# Editing a minibinder against a bacterial cysteine hydrolase

The target, a bacterial cysteine hydrolase or one domain of it: MISIQSRGDRIYEFSPAATALLVIDFQKEFFMEGIGECLDEMRSILPRVSKLINLVRDLRCKVIHTRESYKPDLSDVNSYRKSLDYVGKSGPLGRFCIVGEPGHEFVEEVQPLPDETVIDKASFGAFYNTSLDDLLRRDGIDHIIICGITTQCCVHSTLREAVDRGYWCLTVADCCAASDFGMHDAALNLIAGEGHLFGWVTDLRDIERSISSFTNT

The starting binder, 89 residues long: MSSEKDLREFKIELLKAAYLYLRDGGDPDSTSDQIIRNLVEIAREIVEENDFNVSESELKTNVRRAYSLLTGYDDPDSELDEILEVFLR

Folding the sequences together gives this model.
């Protein structure tokens, strides 16, 4: 068991063999110029995310990547999502969130290995109508470490889905980002603030410290 | 003075103070939560000493933002001006 210090002086404990890292939505199209004024801030997490992924790989935890993904014919886009008028819009990296377009590919800093699962989701949360829960149960996973973008949207939605399914969740705050830091911070405060009903929140530093201690014993 | 001017001046002083705090290497055994608590106290001193009109909520959010930016760059010593420009946006 590895113990990680988290917000509120709470300790998150996990076994690498029963733990997966979820790496949420590091698609090129979400890091394009013109997406928001805080793009530099979102990009600033990429070295930390890369480091987190490598630490988890060294521990032999499962690593699972997600993408927001829709078919070219939009047959998998529900009527509400169509009304929001963003799916499939033309842009410099192709049609937005469409499988097969250049913008749907992962950023250079966050590339899956061949043996790491990729979940293409037609949803904000990663569990809804995907194989994620079945894959995690099959592999004996009951602990989830979460990072990705955006903090208040796909990360938070996935976190809530995971908690309702009984997973022990750790959100890595400085490996999450949004185009609005206030929204990012508010989402993390909700996760940490409900008497920790929604799991644990930590930063990369605390994970690094814990792994260093574990490997030295 | 408007709160916008105070907030901008506060953020400049905060980033400088947070940079020095992190560079001078607080206890390497400190958790991020302990570091943030210490930075919040430093930020409160900045507000008090300068009589800035900055709410406690704005103070805490900007402490976490400064921490995230300063720890996200490989060489904050050489990139501090860039980090400040990002922080002030």
């Amino acid at each position: 068991m590895i113990s990680i210090q988290s917000r509120g002086d709470r300790i998150y404990e996990f076994s690498p063999a029963a733990t997966a890292l979820l790496v949420i939505d590091f698609q090129k199209e979400f890091f394009m110029e013109g997406i928001g004024e805080c793009l530099d801030e979102m990009r600033s997490i990429l070295p930390r995310v890369s480091k987190l992924i490598n630490l988890v790989r060294d521990l032999r935890c499962k690593v699972i990547h997600t993408r927001e993904s829709y078919k070219p014919d939009l047959s998998d886009v529900n009527s509400y999502r169509k009304s929001l008028d963003y799916v499939g819009k033309s842009g410099p990296l192709g049609r937005f969130c469409i499988v097969g377009e250049p913008g749907h590919e992962f950023v250079e800093e966050v590339q899956p290995l061949p043996d790491e699962t990729v979940i293409d989701k037609a949803s904000f949360g990663a569990f809804y109508n995907t194989s994620l829960d079945d894959l995690l149960r099959r592999d004996g996973i009951d602990h989830i470490i979460i990072c990705g973008i955006t903090t208040q949207c796909c990360v938070h939605s996935t976190l809530r889905e995971a908690v309702d399914r009984g997973y022990w969740c750790l959100t890595v705050a400085d490996c999450c980002a949004a185009s609005d830091f206030g929204m990012h911070d508010a989402a993390l405060n909700l996760i940490a603030g409900e008497g920790h009903l929604f799991g644990w929140v930590t930063d990369l530093r605390d994970i690094e410290r814990s792994i260093s201690s574990f490997t030295n014993t | 003075m408007s709160s916008e001017k105070d907030l901008r001046e506060f953020k400049i002083e905060l980033l400088k103070a947070a940079y020095l705090y992190l560079r001078d290497g607080g206890d390497p055994d400190s958790t991020s939560d302990q570091i943030i608590r210490n930075l919040v106290e430093i930020a409160r001193e900045i507000v008090e000493e300068n009589d800035f009109n900055v709410s406690e909520s704005e103070l805490k959010t900007n402490v976490r933002r400064a921490y995230s930016l300063l720890t996200g760059y490989d060489d904050p010593d050489s990139e501090l001006d860039e980090i400040l420009e990002v922080f002030l946006r």

The site is largely helical and highly charged. Binder residues 28–37 meet the target's Q5, G8, D9, D203, R205, D206 and R209. Binder helix 3 lies against target E41, R48, F181 and D185, while helix 4 reaches D40.

All structures and binding effects here are predictions from computer-built interfaces, not measurements. Each variant is compared with the baseline, the best design so far.

## 1. R37K + R65V

Binder R37 forms a salt bridge with target D9, while R65 forms one with E41 and packs against F181. Can lysine and valine stand in?

The pair is computed to be strongly unfavorable, with no reliable pose. Lysine keeps its charge but valine cannot bridge to E41, making R65V the likelier, though unproven, cause.

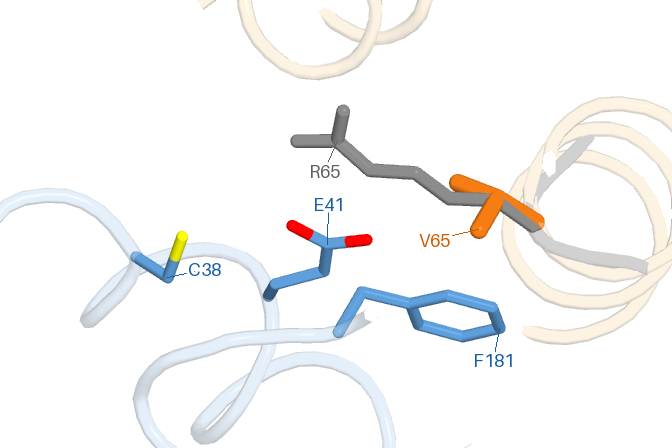
R65V on the baseline pose near target C38, E41 and F181, with the old side chain gray, the new orange and target residues blue. Here and below, any dashes link polar atoms that lie close in one sampled model; a bond that most other predictions lack is treated as absent in the text.

## 2. G72A + V86I

Binder G72 grazes target S44, P47 and R48, and V86 rests on D40. What does one more carbon at each position do?

The change is computed to be favorable and becomes the baseline. A72 packs on S44, I86 reaches both D40 and E41, and binder R64 now leans on target R7. Closer packing may explain the gain, though neither edit is isolated.

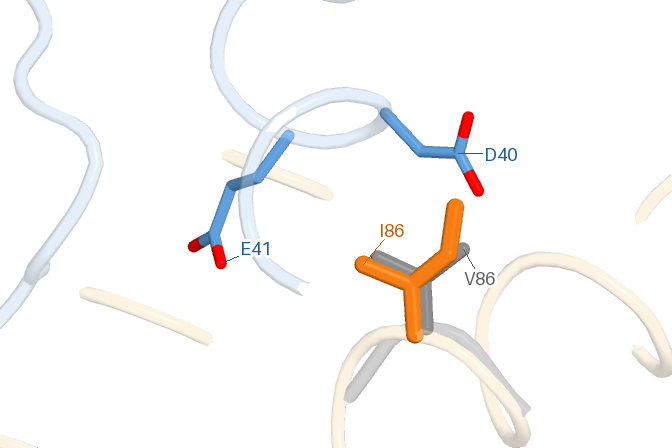
V86I beside target D40 and E41.

## 3. S68F

Binder S68, in helix 3, hydrogen-bonds to target R48 through both side chain and backbone. How does an aromatic ring compare?

Phenylalanine is computed to be favorable and is carried forward. It keeps the backbone bond and packs against target E41, I45, D174 and F181, probably burying surface that serine left open. Elsewhere, binder R64 trades R7 for a salt bridge with D185, D33 packs on R7, and R65 and A72 lose some packing.

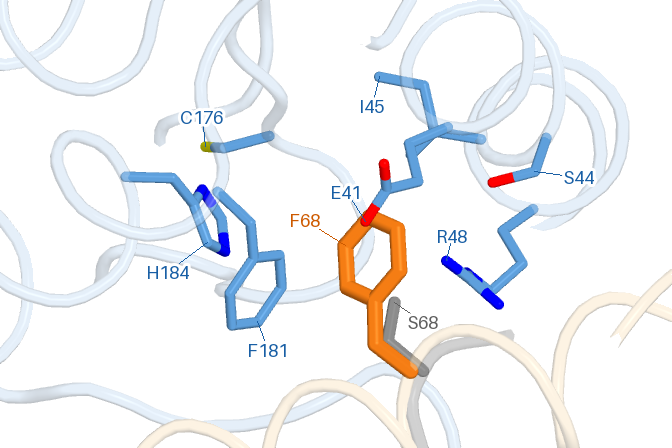
S68F among target E41, I45, R48 and F181.

## 4. D29E

Binder loop residue D29 hydrogen-bonds to target R209 through its backbone. Does a longer acid matter?

The edit is computed to be neutral, so D29 stays. Glutamate makes the same bond, which presumably depends little on side-chain length.

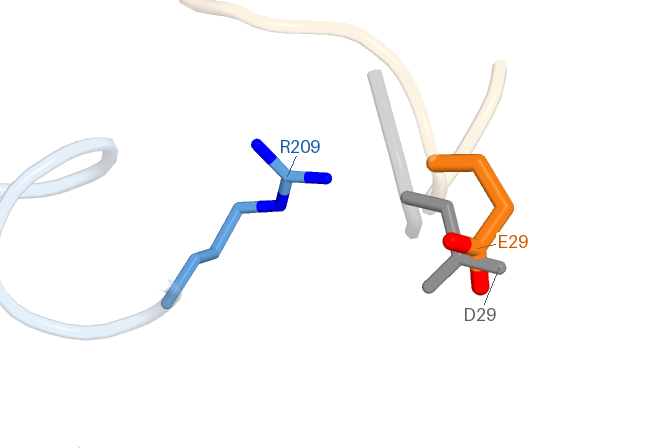
D29E near target R209.

## 5. G26M + V63A

Neither G26, in a binder loop, nor V63, in helix 3, steadily touches the target. What happens when one grows and the other shrinks?

Together they are computed to be favorable, and both join the baseline. M26 only brushes target R205 and A63 makes no steady contact, so the contacts do not explain the gain.

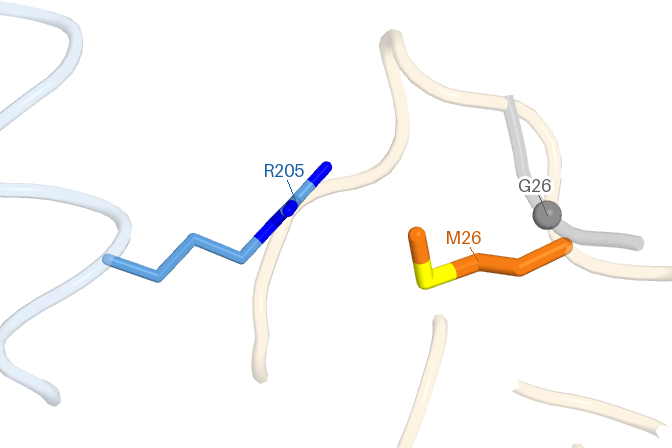
G26M near target R205.

## 6. F68Y + R89D

Binder F68 packs on target E41, I45, D174 and F181, and the terminal R89 forms a salt bridge with D40. What follows from adding a hydroxyl and reversing a charge?

This variant is computed to be unfavorable. Y68 hydrogen-bonds to target R7 and D203 but leaves E41 and I45, while D89 loses the bridge and only grazes E37. Either loss could be responsible.

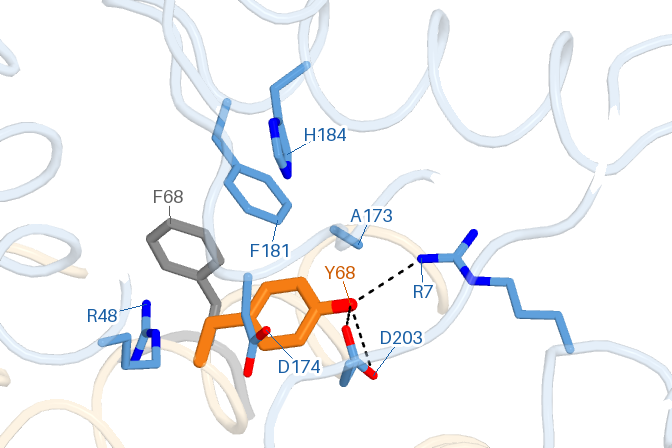
F68Y among target R7, D174, F181 and D203.

## 7. S30W + T31Q

In the binder loop, the S30 backbone bonds to target R205, and T31 packs on Q5. How do larger side chains fare?

They are computed to be strongly unfavorable, leaving no dependable pose. The added bulk may crowd the loop, but the two edits cannot be separated.

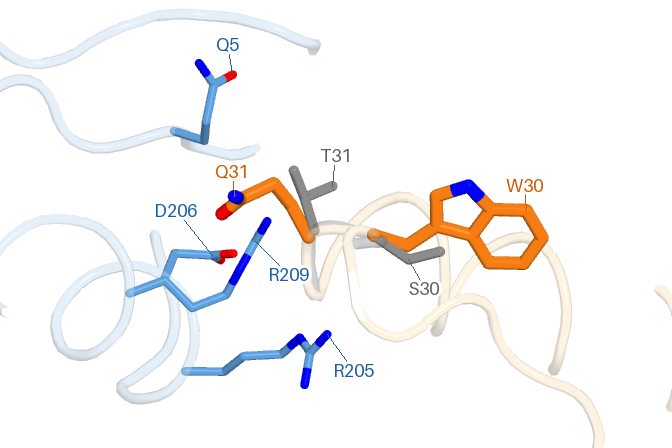
S30W + T31Q on the baseline pose near target Q5, R205, D206 and R209.

## 8. I86T

Binder I86, in helix 4, packs against target D40 and E41. Will a smaller, polar side chain serve?

On its own, threonine is computed to be strongly unfavorable, and no convincing pose emerges. Even beside two acids, this position seems to need hydrocarbon surface, perhaps to support the binder's fold as well as the interface.

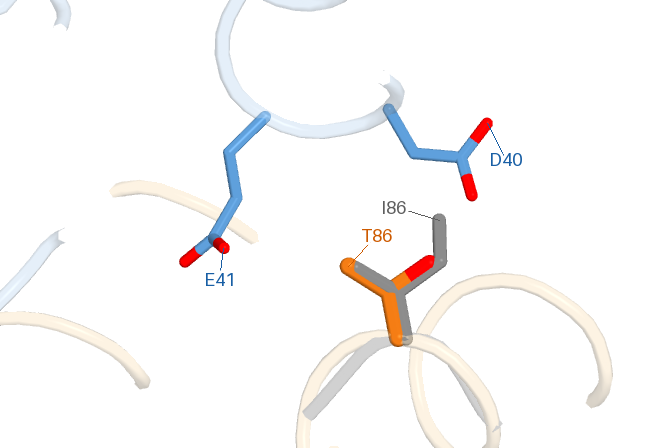
I86T on the baseline pose beside target D40 and E41.

## 9. F68Y + I86K

Binder F68 and I86 both touch target E41, and I86 also meets D40. What do tyrosine and a positive charge bring?

The combination is computed to be unfavorable. Y68 again swaps E41 and I45 for bonds to R7 and D203, and here loses the backbone bond to R48. K86 packs on D40, perhaps through its hydrocarbon stem, but forms no salt bridge. Tyrosine is a suspect in both its variants, though untested alone.

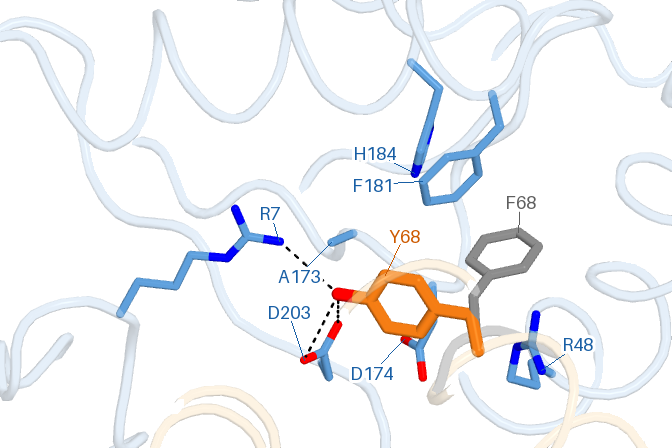
F68Y near target R7, R48, F181 and D203.

## 10. R65L + A72S

Binder R65 pairs with target E41 and lies on F181, while A72 is again packed on S44. Can leucine and serine take over?

The result is computed to be strongly unfavorable, without a trustworthy pose. Leucine could suit F181 but offers E41 no charge, a plausible cause, although serine may contribute.

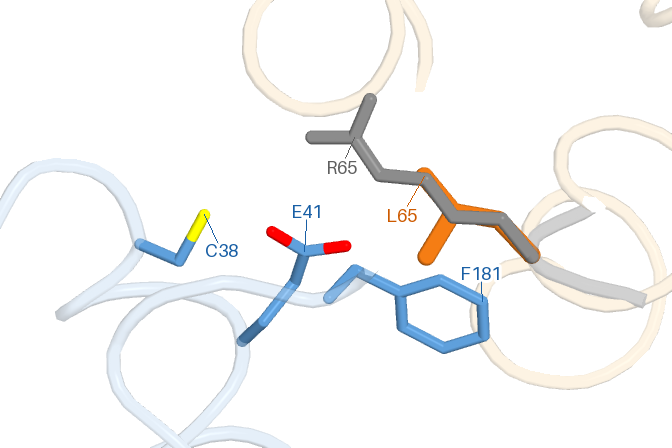
R65L on the baseline pose near target C38, E41 and F181.

## 11. D29G + T61H

Binder D29 bonds to target R209 through its backbone, and T61 packs on F181 and D185, hydrogen-bonding to the latter. What do glycine and histidine change?

These edits are computed to be unfavorable. G29 keeps its bond, but H61 retains only F181. Binder M26 settles onto R205 and I86 loses E41. A looser loop or an ill-fitting histidine ring could be the reason.

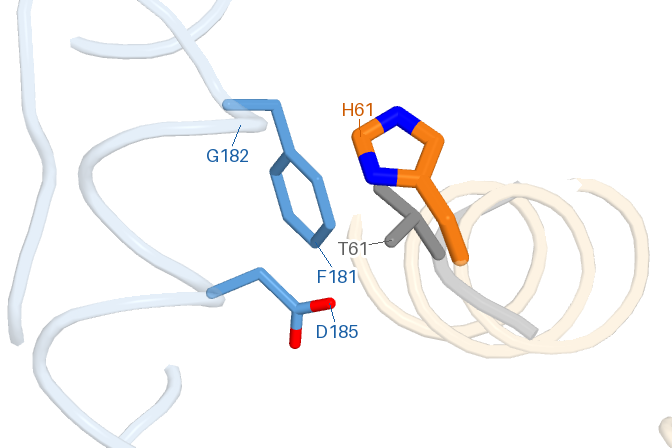
T61H beside target F181 and D185.

## 12. R65N + Y73N

Binder R65 holds its salt bridge to target E41, while loop residue Y73 skims S44. How does asparagine do at both positions?

It is computed to be strongly unfavorable, and the pose becomes uncertain. All three replacements of R65 share this outcome, suggesting that its reach and charge matter, though each came with another edit.

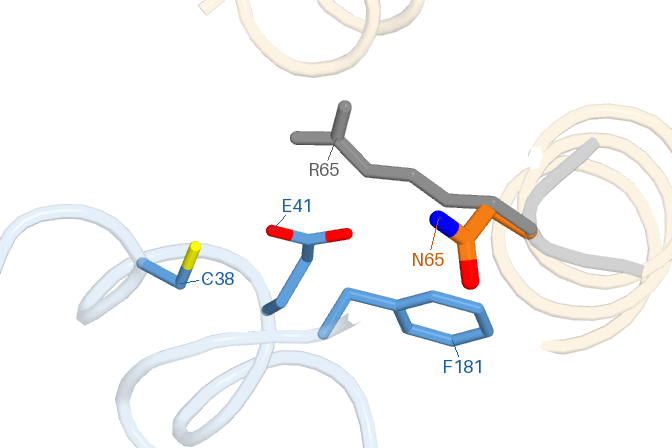
R65N on the baseline pose near target C38, E41 and F181.

## 13. F68V + Y73D

The ring of binder F68 spans target E41, I45, D174 and F181, whereas Y73 hardly meets S44. What if both rings go?

Their removal is computed to be unfavorable. V68 keeps only F181 and the backbone bond to R48, and D73 has no steady contact. Valine is probably too short to fill the space, though Y73D may share the cost.

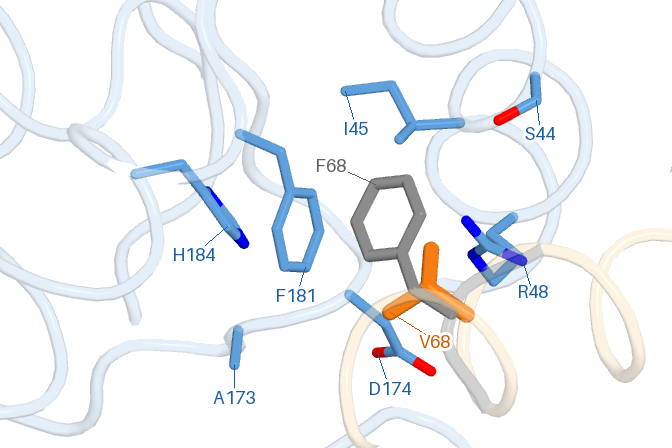
F68V among target I45, R48, D174 and F181.

## 14. D27S + T61V

Binder D27 lightly touches target R205, and T61 contacts F181 and hydrogen-bonds to D185. What is the effect of serine and valine?

The pair is computed to be about neutral, and the baseline stands. S27 still grazes R205, V61 keeps F181 but loses D185, and the binder's P28 backbone gains a bond to R209. The D185 bond thus looks dispensable, unless the other changes compensate, so its loss alone may not explain variant 11.

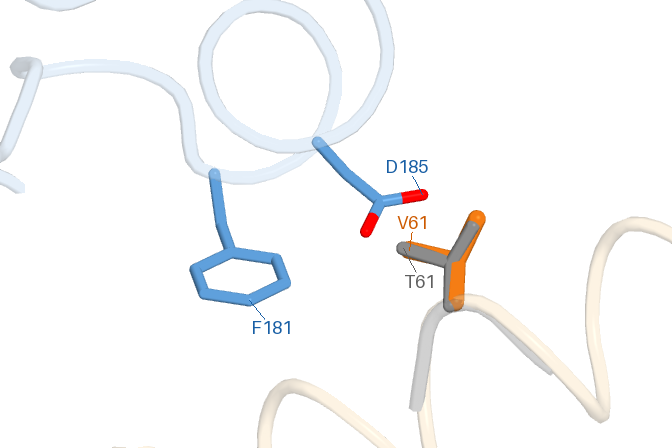
T61V beside target F181 and D185.

## 15. R64Y + F68N

Binder R64 forms a salt bridge with target D185, and one turn along, F68 packs between I45 and F181. What happens if position 64 turns aromatic and 68 polar?

The change is computed to be strongly unfavorable, and the pose shifts. Y64 bonds to the target's A178 backbone and packs on F181 and H184, while N68 only bonds to R48. The binder loop loses contacts with Q5 and R209. New contacts apparently cannot replace the lost bridge and ring packing.

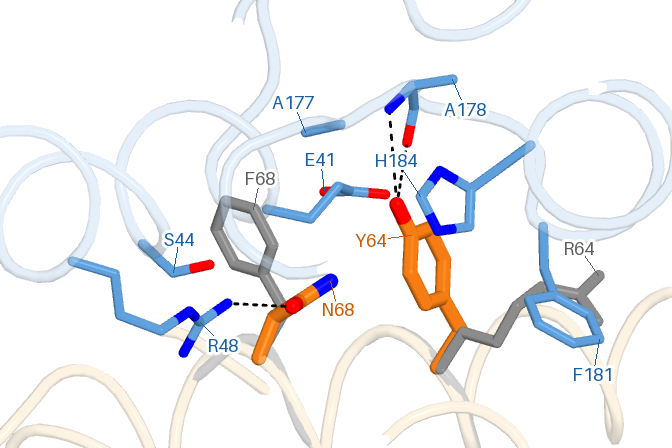
R64Y + F68N, with the old binder laid onto the new pose, near target R48, A178, F181 and H184.

## 16. S30D

Binder S30 bonds to target R205 through its backbone. Does a negative charge near that arginine make a difference?

Aspartate is computed to be neutral and is not kept. The backbone bond persists, no salt bridge appears, and binder I86 loses E41 at no evident cost. Position 30 seems to tolerate another small side chain.

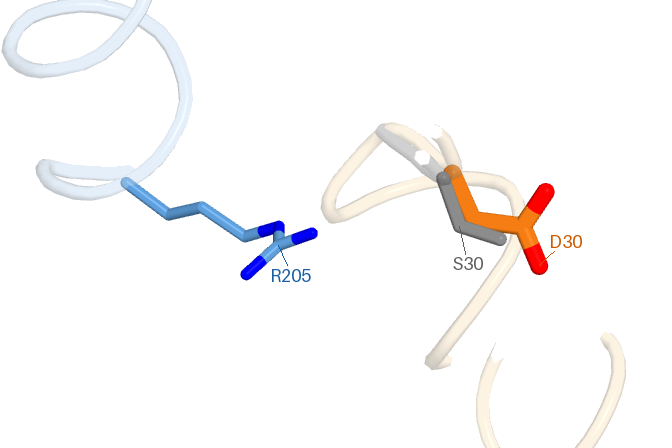
S30D near target R205.

## What this target wants

The best design is variant 5, carrying G26M + V63A + S68F + G72A + V86I. It is computed to be far more favorable than the start, with a confidently predicted interface.

Its sequence: MSSEKDLREFKIELLKAAYLYLRDGMDPDSTSDQIIRNLVEIAREIVEENDFNVSESELKTNARRAYFLLTAYDDPDSELDEILEIFLR

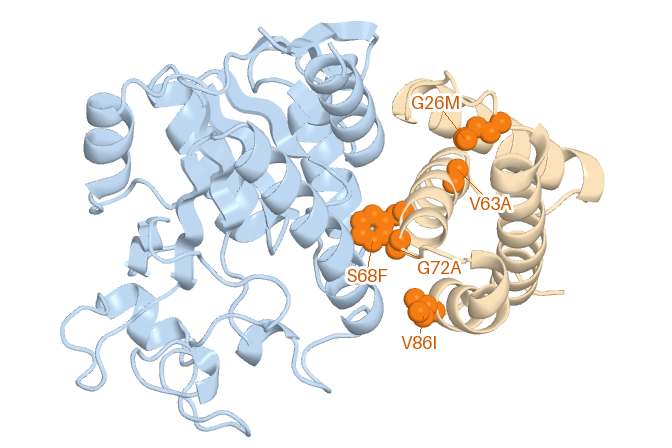
The final complex, with the target pale blue, the binder pale orange and side chains that differ from the start as orange spheres.

The predictions favor an interface centered on binder helix 3, with phenylalanine at 68 against target I45 and F181 and arginine at 65 paired with E41. Binder R64 and R89 add salt bridges to D185 and D40, although their value is never isolated. Isoleucine at 86 and alanine at 72 supply nonpolar packing, and threonine or valine appears to suit 61.

Binder residues 28–30 hold target R205 and R209 through the backbone and accept modest side-chain changes, while S32 bonds to D203 and D206. M26 and A63 are favored as a pair, for unclear reasons.

The predictions argue most directly against threonine at 86. On evidence from paired edits, they also discourage removing the charge at 65, making 68 smaller or more polar, and adding bulk at 30 and 31.